# Nanobody substitutions against a KilA-N domain protein

A tryptophan on a β-strand marks this site on the target, a KilA-N DNA-binding domain-containing protein from Gammaproteobacteria. Its neighbors include other aromatic rings, several glutamates and a leucine. The binder is a 123-residue nanobody.

Target sequence: MASVDPIPFAGEQTLSLRQIDELNGLAKGSSFRLFKTCEEELVEGRDFYWLNAELHAGFIDQLKREGRIYATTRNLVLLTRSGYEQIRIRSRS

Starting nanobody: QVQLQESGGGLVQPGGSLRLSCAASGFTVGSYAMNWVRQAPGEGREWVSSIIPGTDGTYYADSVKGRFTIARDNVKNTLYLLMDSLKSDDTAVYYCARRARRGYTDSFATLSWGQGTQVTVSS

Modelled complex:
């Protein structure tokens, strides 16, 4: 069973874009495109964390091995609860 | 030219404290996301802490939360890592890094790294 267990990061529970796609039955890349359209309206450190592959290589590799992010992930976006809610609001418009 | 120079490492007993400094030139530390990363012997790099420009939001790896504090001094153009309650697992070379990016999804960030400063925690 594919588990959508939130990813603990920086003292918060977060979701990857893959997990959001899976939760909502969306095609691979759907949540990435949605995030891309509104990224300038979201606040880093409140709505999402942006993890650079060079700074977070070990953590990102672990998440890939666990299937919690796509194997092709280069820089990882982790949405907080606030960020997820903001994205879902924008997907309805 | 962007340059970063770490200092303040050393040998300390468990439970001790250190303050690391990262002197920056060629840019203003307040304008970029700044990071501390560490690398223990035989290990990969481990992200430690970040400070975000603007609101000065800070966040930490679970392994250091509550013990380490990231800070910056825009007048001295210097990034700090205040380390308390040090443990043997904190032994590593500590690096500061500047993150510059053109967007969150369009490209890799450009990173500039310091030379590192050794922290050794042993009894």

All structures here are predicted, and effects on binding are computed from them rather than measured. Each trial compares a variant with the parent, the best design so far. Numbering is sequential along each chain and follows no antibody scheme. Substitutions are always in the binder, whose variable loops are CDR1, CDR2 and CDR3.

## G103S

Does G103S leave the nanobody a better or worse binder than the parent? Neither; predicted binding is about equal. The CDR3 glycine has no consistent partner, while serine hydrogen-bonds to target E39. The bond may only replace one made with water. Glycine stays.

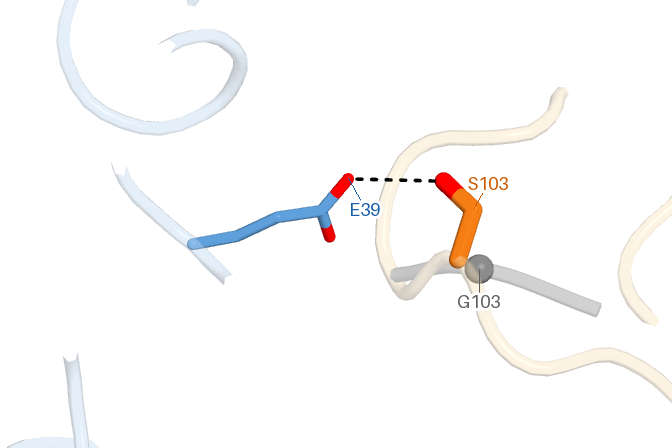
G103S beside target E39, with the old side chain in gray, the new one in orange and the target in blue. Only one of the repeated predictions is pictured each time, with dashes for its possible hydrogen bonds; some don't hold up in repeat predictions, and the text doesn't count them.

## R99K

How does R99K compare with the parent? Its predicted affinity falls short. Like arginine, lysine at this CDR3 position forms a salt bridge with target E44 and rests against W50. However, binder Y104 loses its contacts with target E44 and its backbone hydrogen bond to E39. Keeping the charge apparently does not preserve the surrounding geometry.

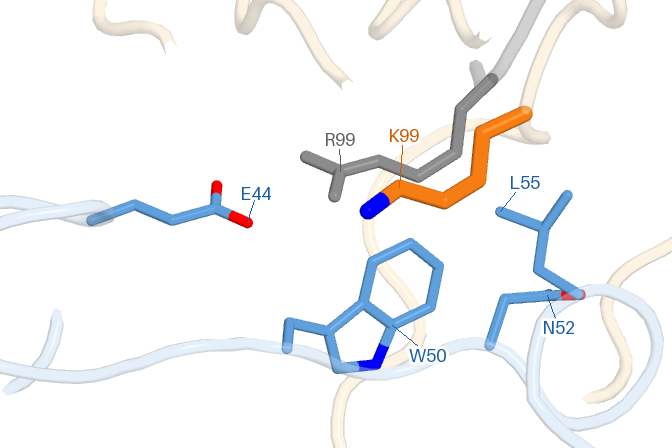
R99K with target E44, W50, N52 and L55.

## Y104F

Does Y104F qualify as an improvement? It does not; modelled binding goes down. The CDR3 tyrosine nestles among target F35, E39, E44, F48 and W50, hydrogen-bonding to E44 and, through backbone, to E39 and W50. Phenylalanine lacks the hydroxyl, which may matter, but the variant cannot be placed reliably, so the cause is uncertain.

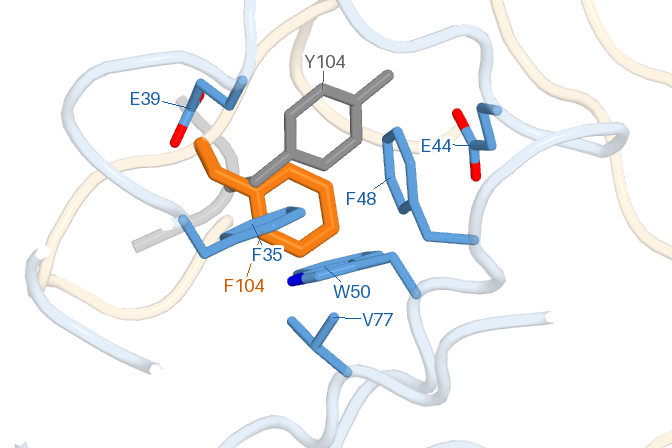
Y104F among target F35, E39, E44, F48 and W50.

## L111R

True or false: L111R strengthens binding? False; binding is predicted to weaken. The CDR3 leucine lies against target N52, E54 and L55, whereas arginine finds no lasting contact. The binder shifts, and its Y104 loses hold of target F35 and E39. A long, charged chain seems a poor fit for this patch.

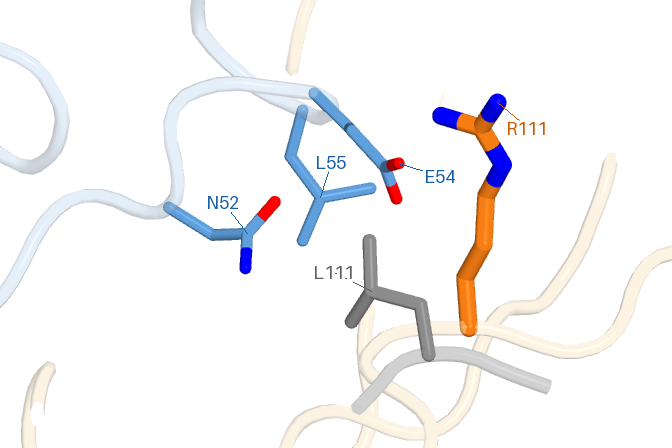
L111R near target N52, E54 and L55.

## R99A

Is binding gained or reduced with R99A? Greatly reduced, in the prediction. Alanine can neither form arginine's salt bridge with target E44 nor offer much surface to W50. The lost bulk may contribute, though there is no trustworthy model of this complex to show it.

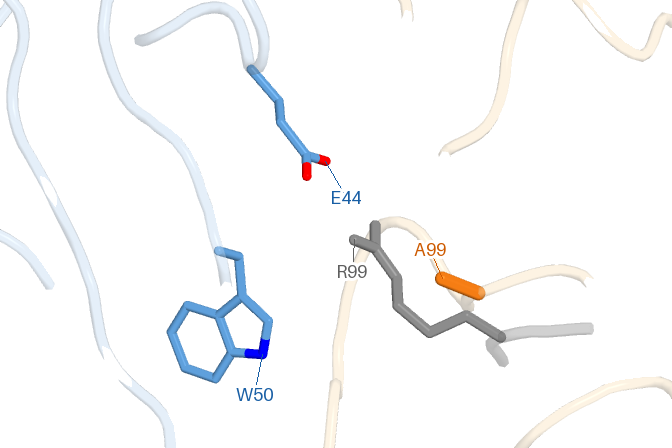
R99A with target E44 and W50.

## R101H/Y104R

Is R101H/Y104R better or worse than the parent? Neither; computed binding is similar. In CDR3, histidine gives up R101's faint contact with target E44, and R104 only grazes target E39 and W50. Binder T105 trades its packing against target K36 for hydrogen bonds to K36 and E39 and contact with W50, perhaps offsetting the tyrosine's lost network.

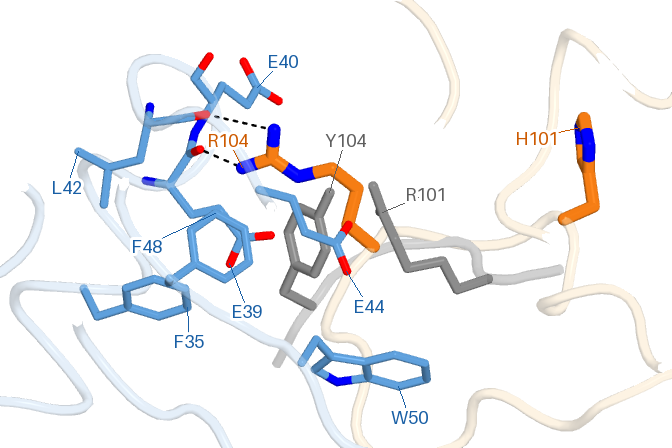
R101H/Y104R with target F35, E39, E44, F48 and W50.

## N35D/Y104F

How does N35D/Y104F compare in affinity? It is predicted to match the parent closely. Position 35, in CDR1, touches target L55 before and after. F104 merely brushes target E39 and W50, while binder Y59 gains contact with target G45 and binder T105 leaves target K36. These contacts do not explain why the pair fares better than Y104F alone. The starting design remains the parent.

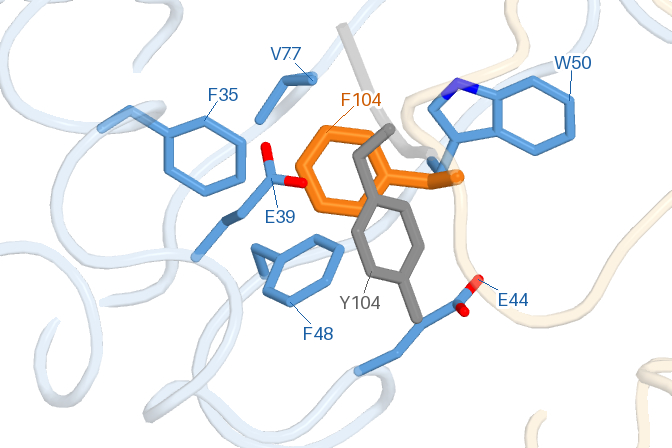
Y104F with target F35, E39, E44, F48, W50 and V77.

## R99L/S107E

If only improvements are kept, does R99L/S107E qualify? It does; predicted binding rises sharply, and this becomes the parent. Leucine lies against target W50 and N52, while binder R101 takes over the salt bridge to target E44 and also meets W50. Further along CDR3, position 107 exchanges a backbone hydrogen bond to target N75 for light contact with R74 and N75. Binder A109 leaves target W50, and binder L111 leaves target N52.

A plausible reading is a division of labor, with leucine covering the aromatic ring and another arginine pairing with the acid. Neither substitution is tested alone, so neither can take the credit.

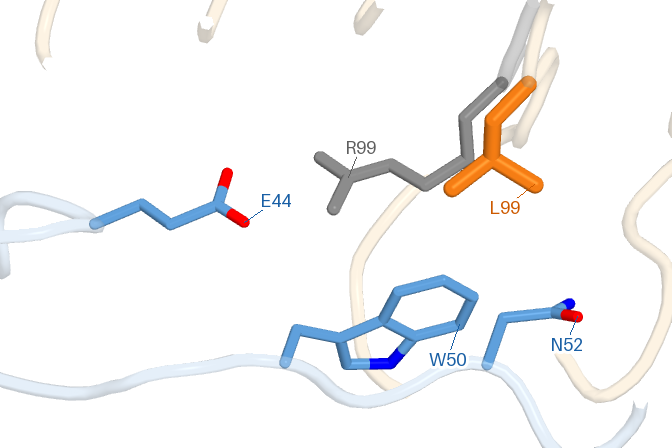
R99L with target E44, W50 and N52.

## L111V

True or false: L111V strengthens binding? True; modelled binding improves, and valine is carried forward. It keeps leucine's contacts with target E54 and L55, and binder L99 now reaches target L55 too. The shorter hydrophobic side chain may let its neighbor settle closer.

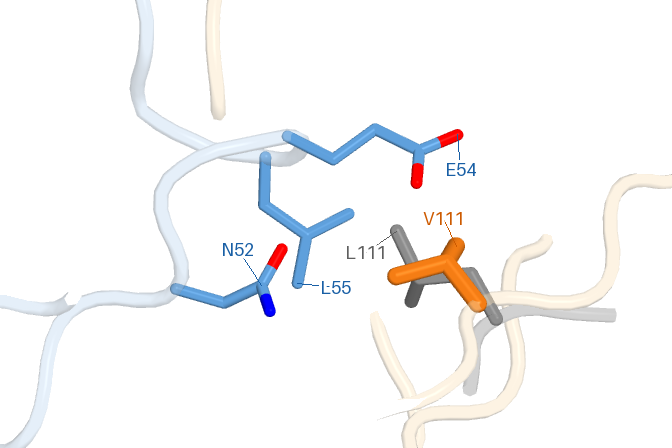
L111V beside target N52, E54 and L55.

## G57I

Is binding gained or reduced with G57I? Gained, by prediction, so isoleucine joins the parent. The CDR2 glycine makes no stable contact, but isoleucine reaches G45 in a target loop. A target glycine leaves its backbone accessible, and a branched nonpolar side chain probably covers it well.

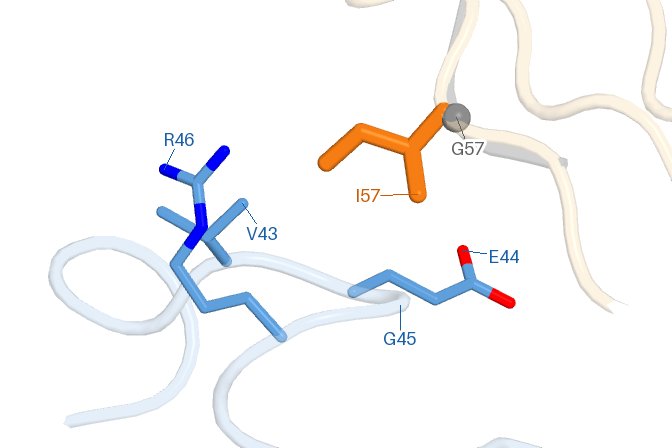
G57I facing target V43, E44, G45 and R46.

## Y59I

With Y59I, does the nanobody hold the target more or less tightly than the parent does? Neither; binding is expected to be about the same. The CDR2 tyrosine touches target F9, A10 and Y49. Isoleucine keeps Y49 and swaps the others for target G45, apparently an even trade. Tyrosine stays.

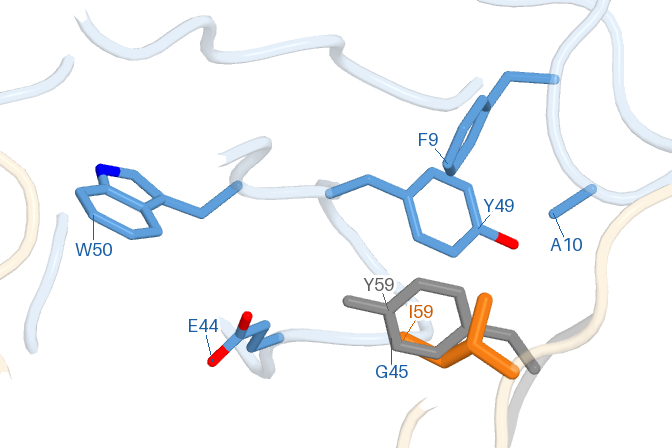
Y59I with target F9, A10, G45 and Y49.

## T105W

How does T105W compare with the parent? Their predicted affinities are close. Tryptophan retains the CDR3 threonine's contacts with F32, F35 and K36 on a target helix and adds a hydrogen bond to E39. Binder Y104, however, stops packing against target F35 and E39, suggesting that the adjacent rings compete for surface. Threonine stays.

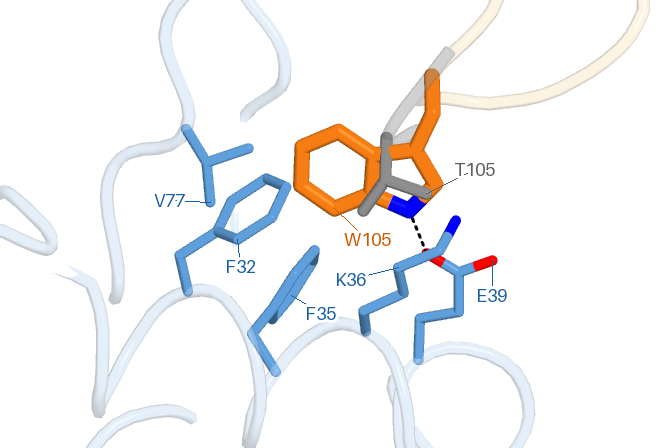
T105W against target F32, F35, K36 and E39.

## V111K

Does V111K earn a place by improving binding? No; computed binding drops steeply. Lysine forms a salt bridge with target E54 but gives up valine's contact with L55. The binder's framework W113 also loses its hydrogen bond and packing with target E54. The new charge pair seems to cost much more than it supplies.

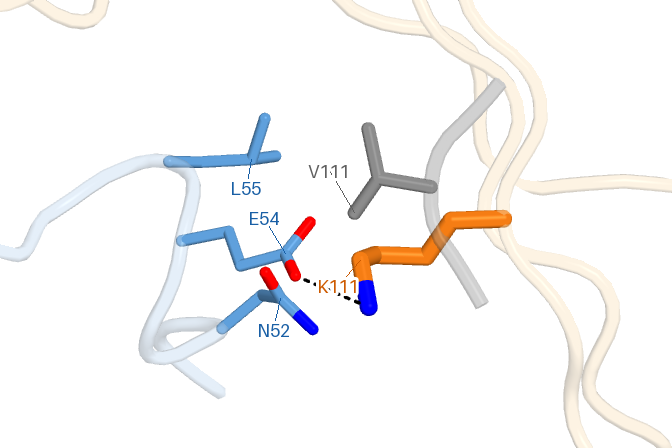
V111K near target N52, E54 and L55.

## Y59F

True or false: Y59F strengthens binding? False; predicted binding is essentially unchanged, and the parent stands. Phenylalanine keeps the contacts with target F9, A10 and Y49 and adds G45, so the hydroxyl appears dispensable here.

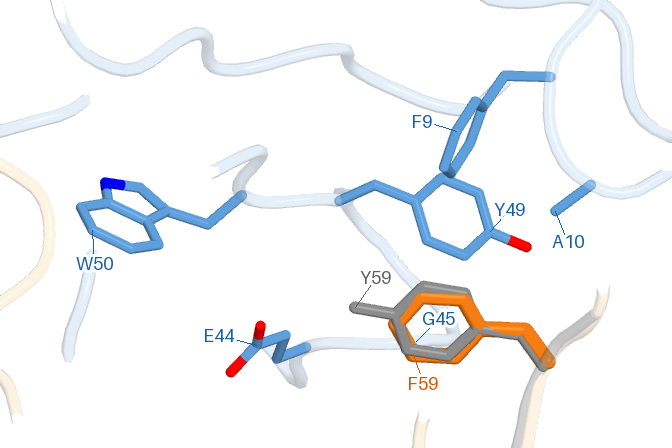
Y59F with target F9, A10, G45 and Y49.

## T105Y

Is binding gained or reduced with T105Y? Neither, according to the prediction. Tyrosine meets target F32 and K36 as threonine does, but both it and binder Y104 lose target F35. Extra bulk again seems to bring no net benefit, and threonine stays.

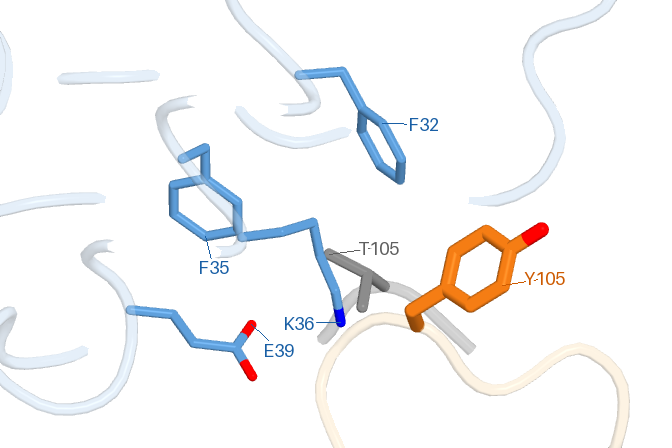
T105Y beside target F32, F35, K36 and E39.

## I52R/Y104W

Does I52R/Y104W bind better or worse than the parent? Worse, as modelled. In CDR2, arginine keeps isoleucine's contact with target E44 and adds a salt bridge. W104 reaches target F32 and K36 and hydrogen-bonds to E39, but abandons E44 and F48. Binder Y59 picks up target G45, while binder T105 loses its contacts with the helix. The larger ring may displace the threonine, though the effects of the substitutions cannot be separated.

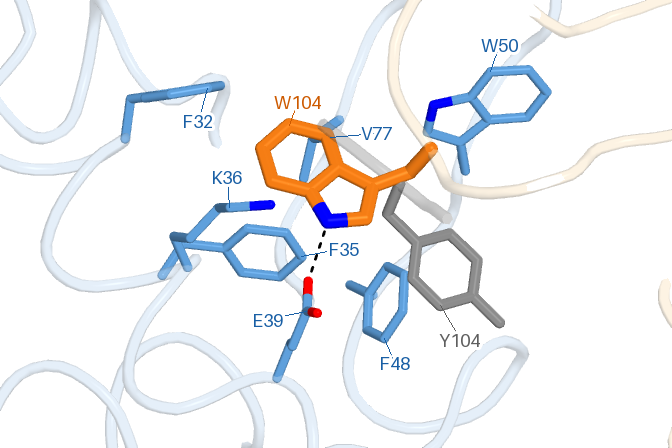
Y104W among target F32, F35, K36, E39, F48 and W50.

## G57I/R99L/S107E/L111V

The best design of the series carries these substitutions. Its predicted binding is far better than that of the start, and its interface is modelled with confidence.

Final nanobody: QVQLQESGGGLVQPGGSLRLSCAASGFTVGSYAMNWVRQAPGEGREWVSSIIPGTDITYYADSVKGRFTIARDNVKNTLYLLMDSLKSDDTAVYYCARLARRGYTDEFATVSWGQGTQVTVSS

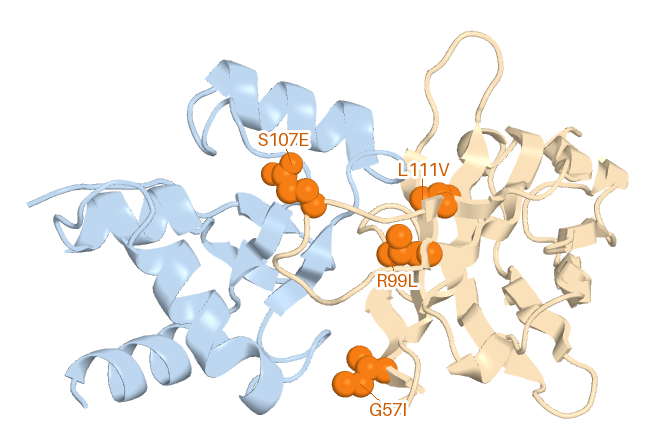
The whole final complex, with the target in pale blue, the binder in pale orange and the side chains that differ from the start as orange spheres.

## What this target wants

The predictions favor nonpolar cover for target W50 and L55, together with a charged partner for target E44. In the binder, that means leucine at 99 (tested only alongside E107), arginine at 101 and a compact hydrophobic residue at 111, where valine does best. Binder Y104 and T105 hold the aromatic patch around target F35. Nothing tried improves on them, although some paired substitutions tolerate losing the tyrosine.

Around this core, the models favor isoleucine at binder 57 over target G45, and accept an aromatic or branched nonpolar residue at binder 59. In the framework, binder W47 meets target F9 and H56, and binder W113 meets target E54 and L55.

The predictions argue against long positive side chains at binder 111, alanine or lysine at 99, Y104F alone and the I52R/Y104W pair. They give little reward for an added hydrogen bond or salt bridge when neighboring residues lose their own contacts in exchange.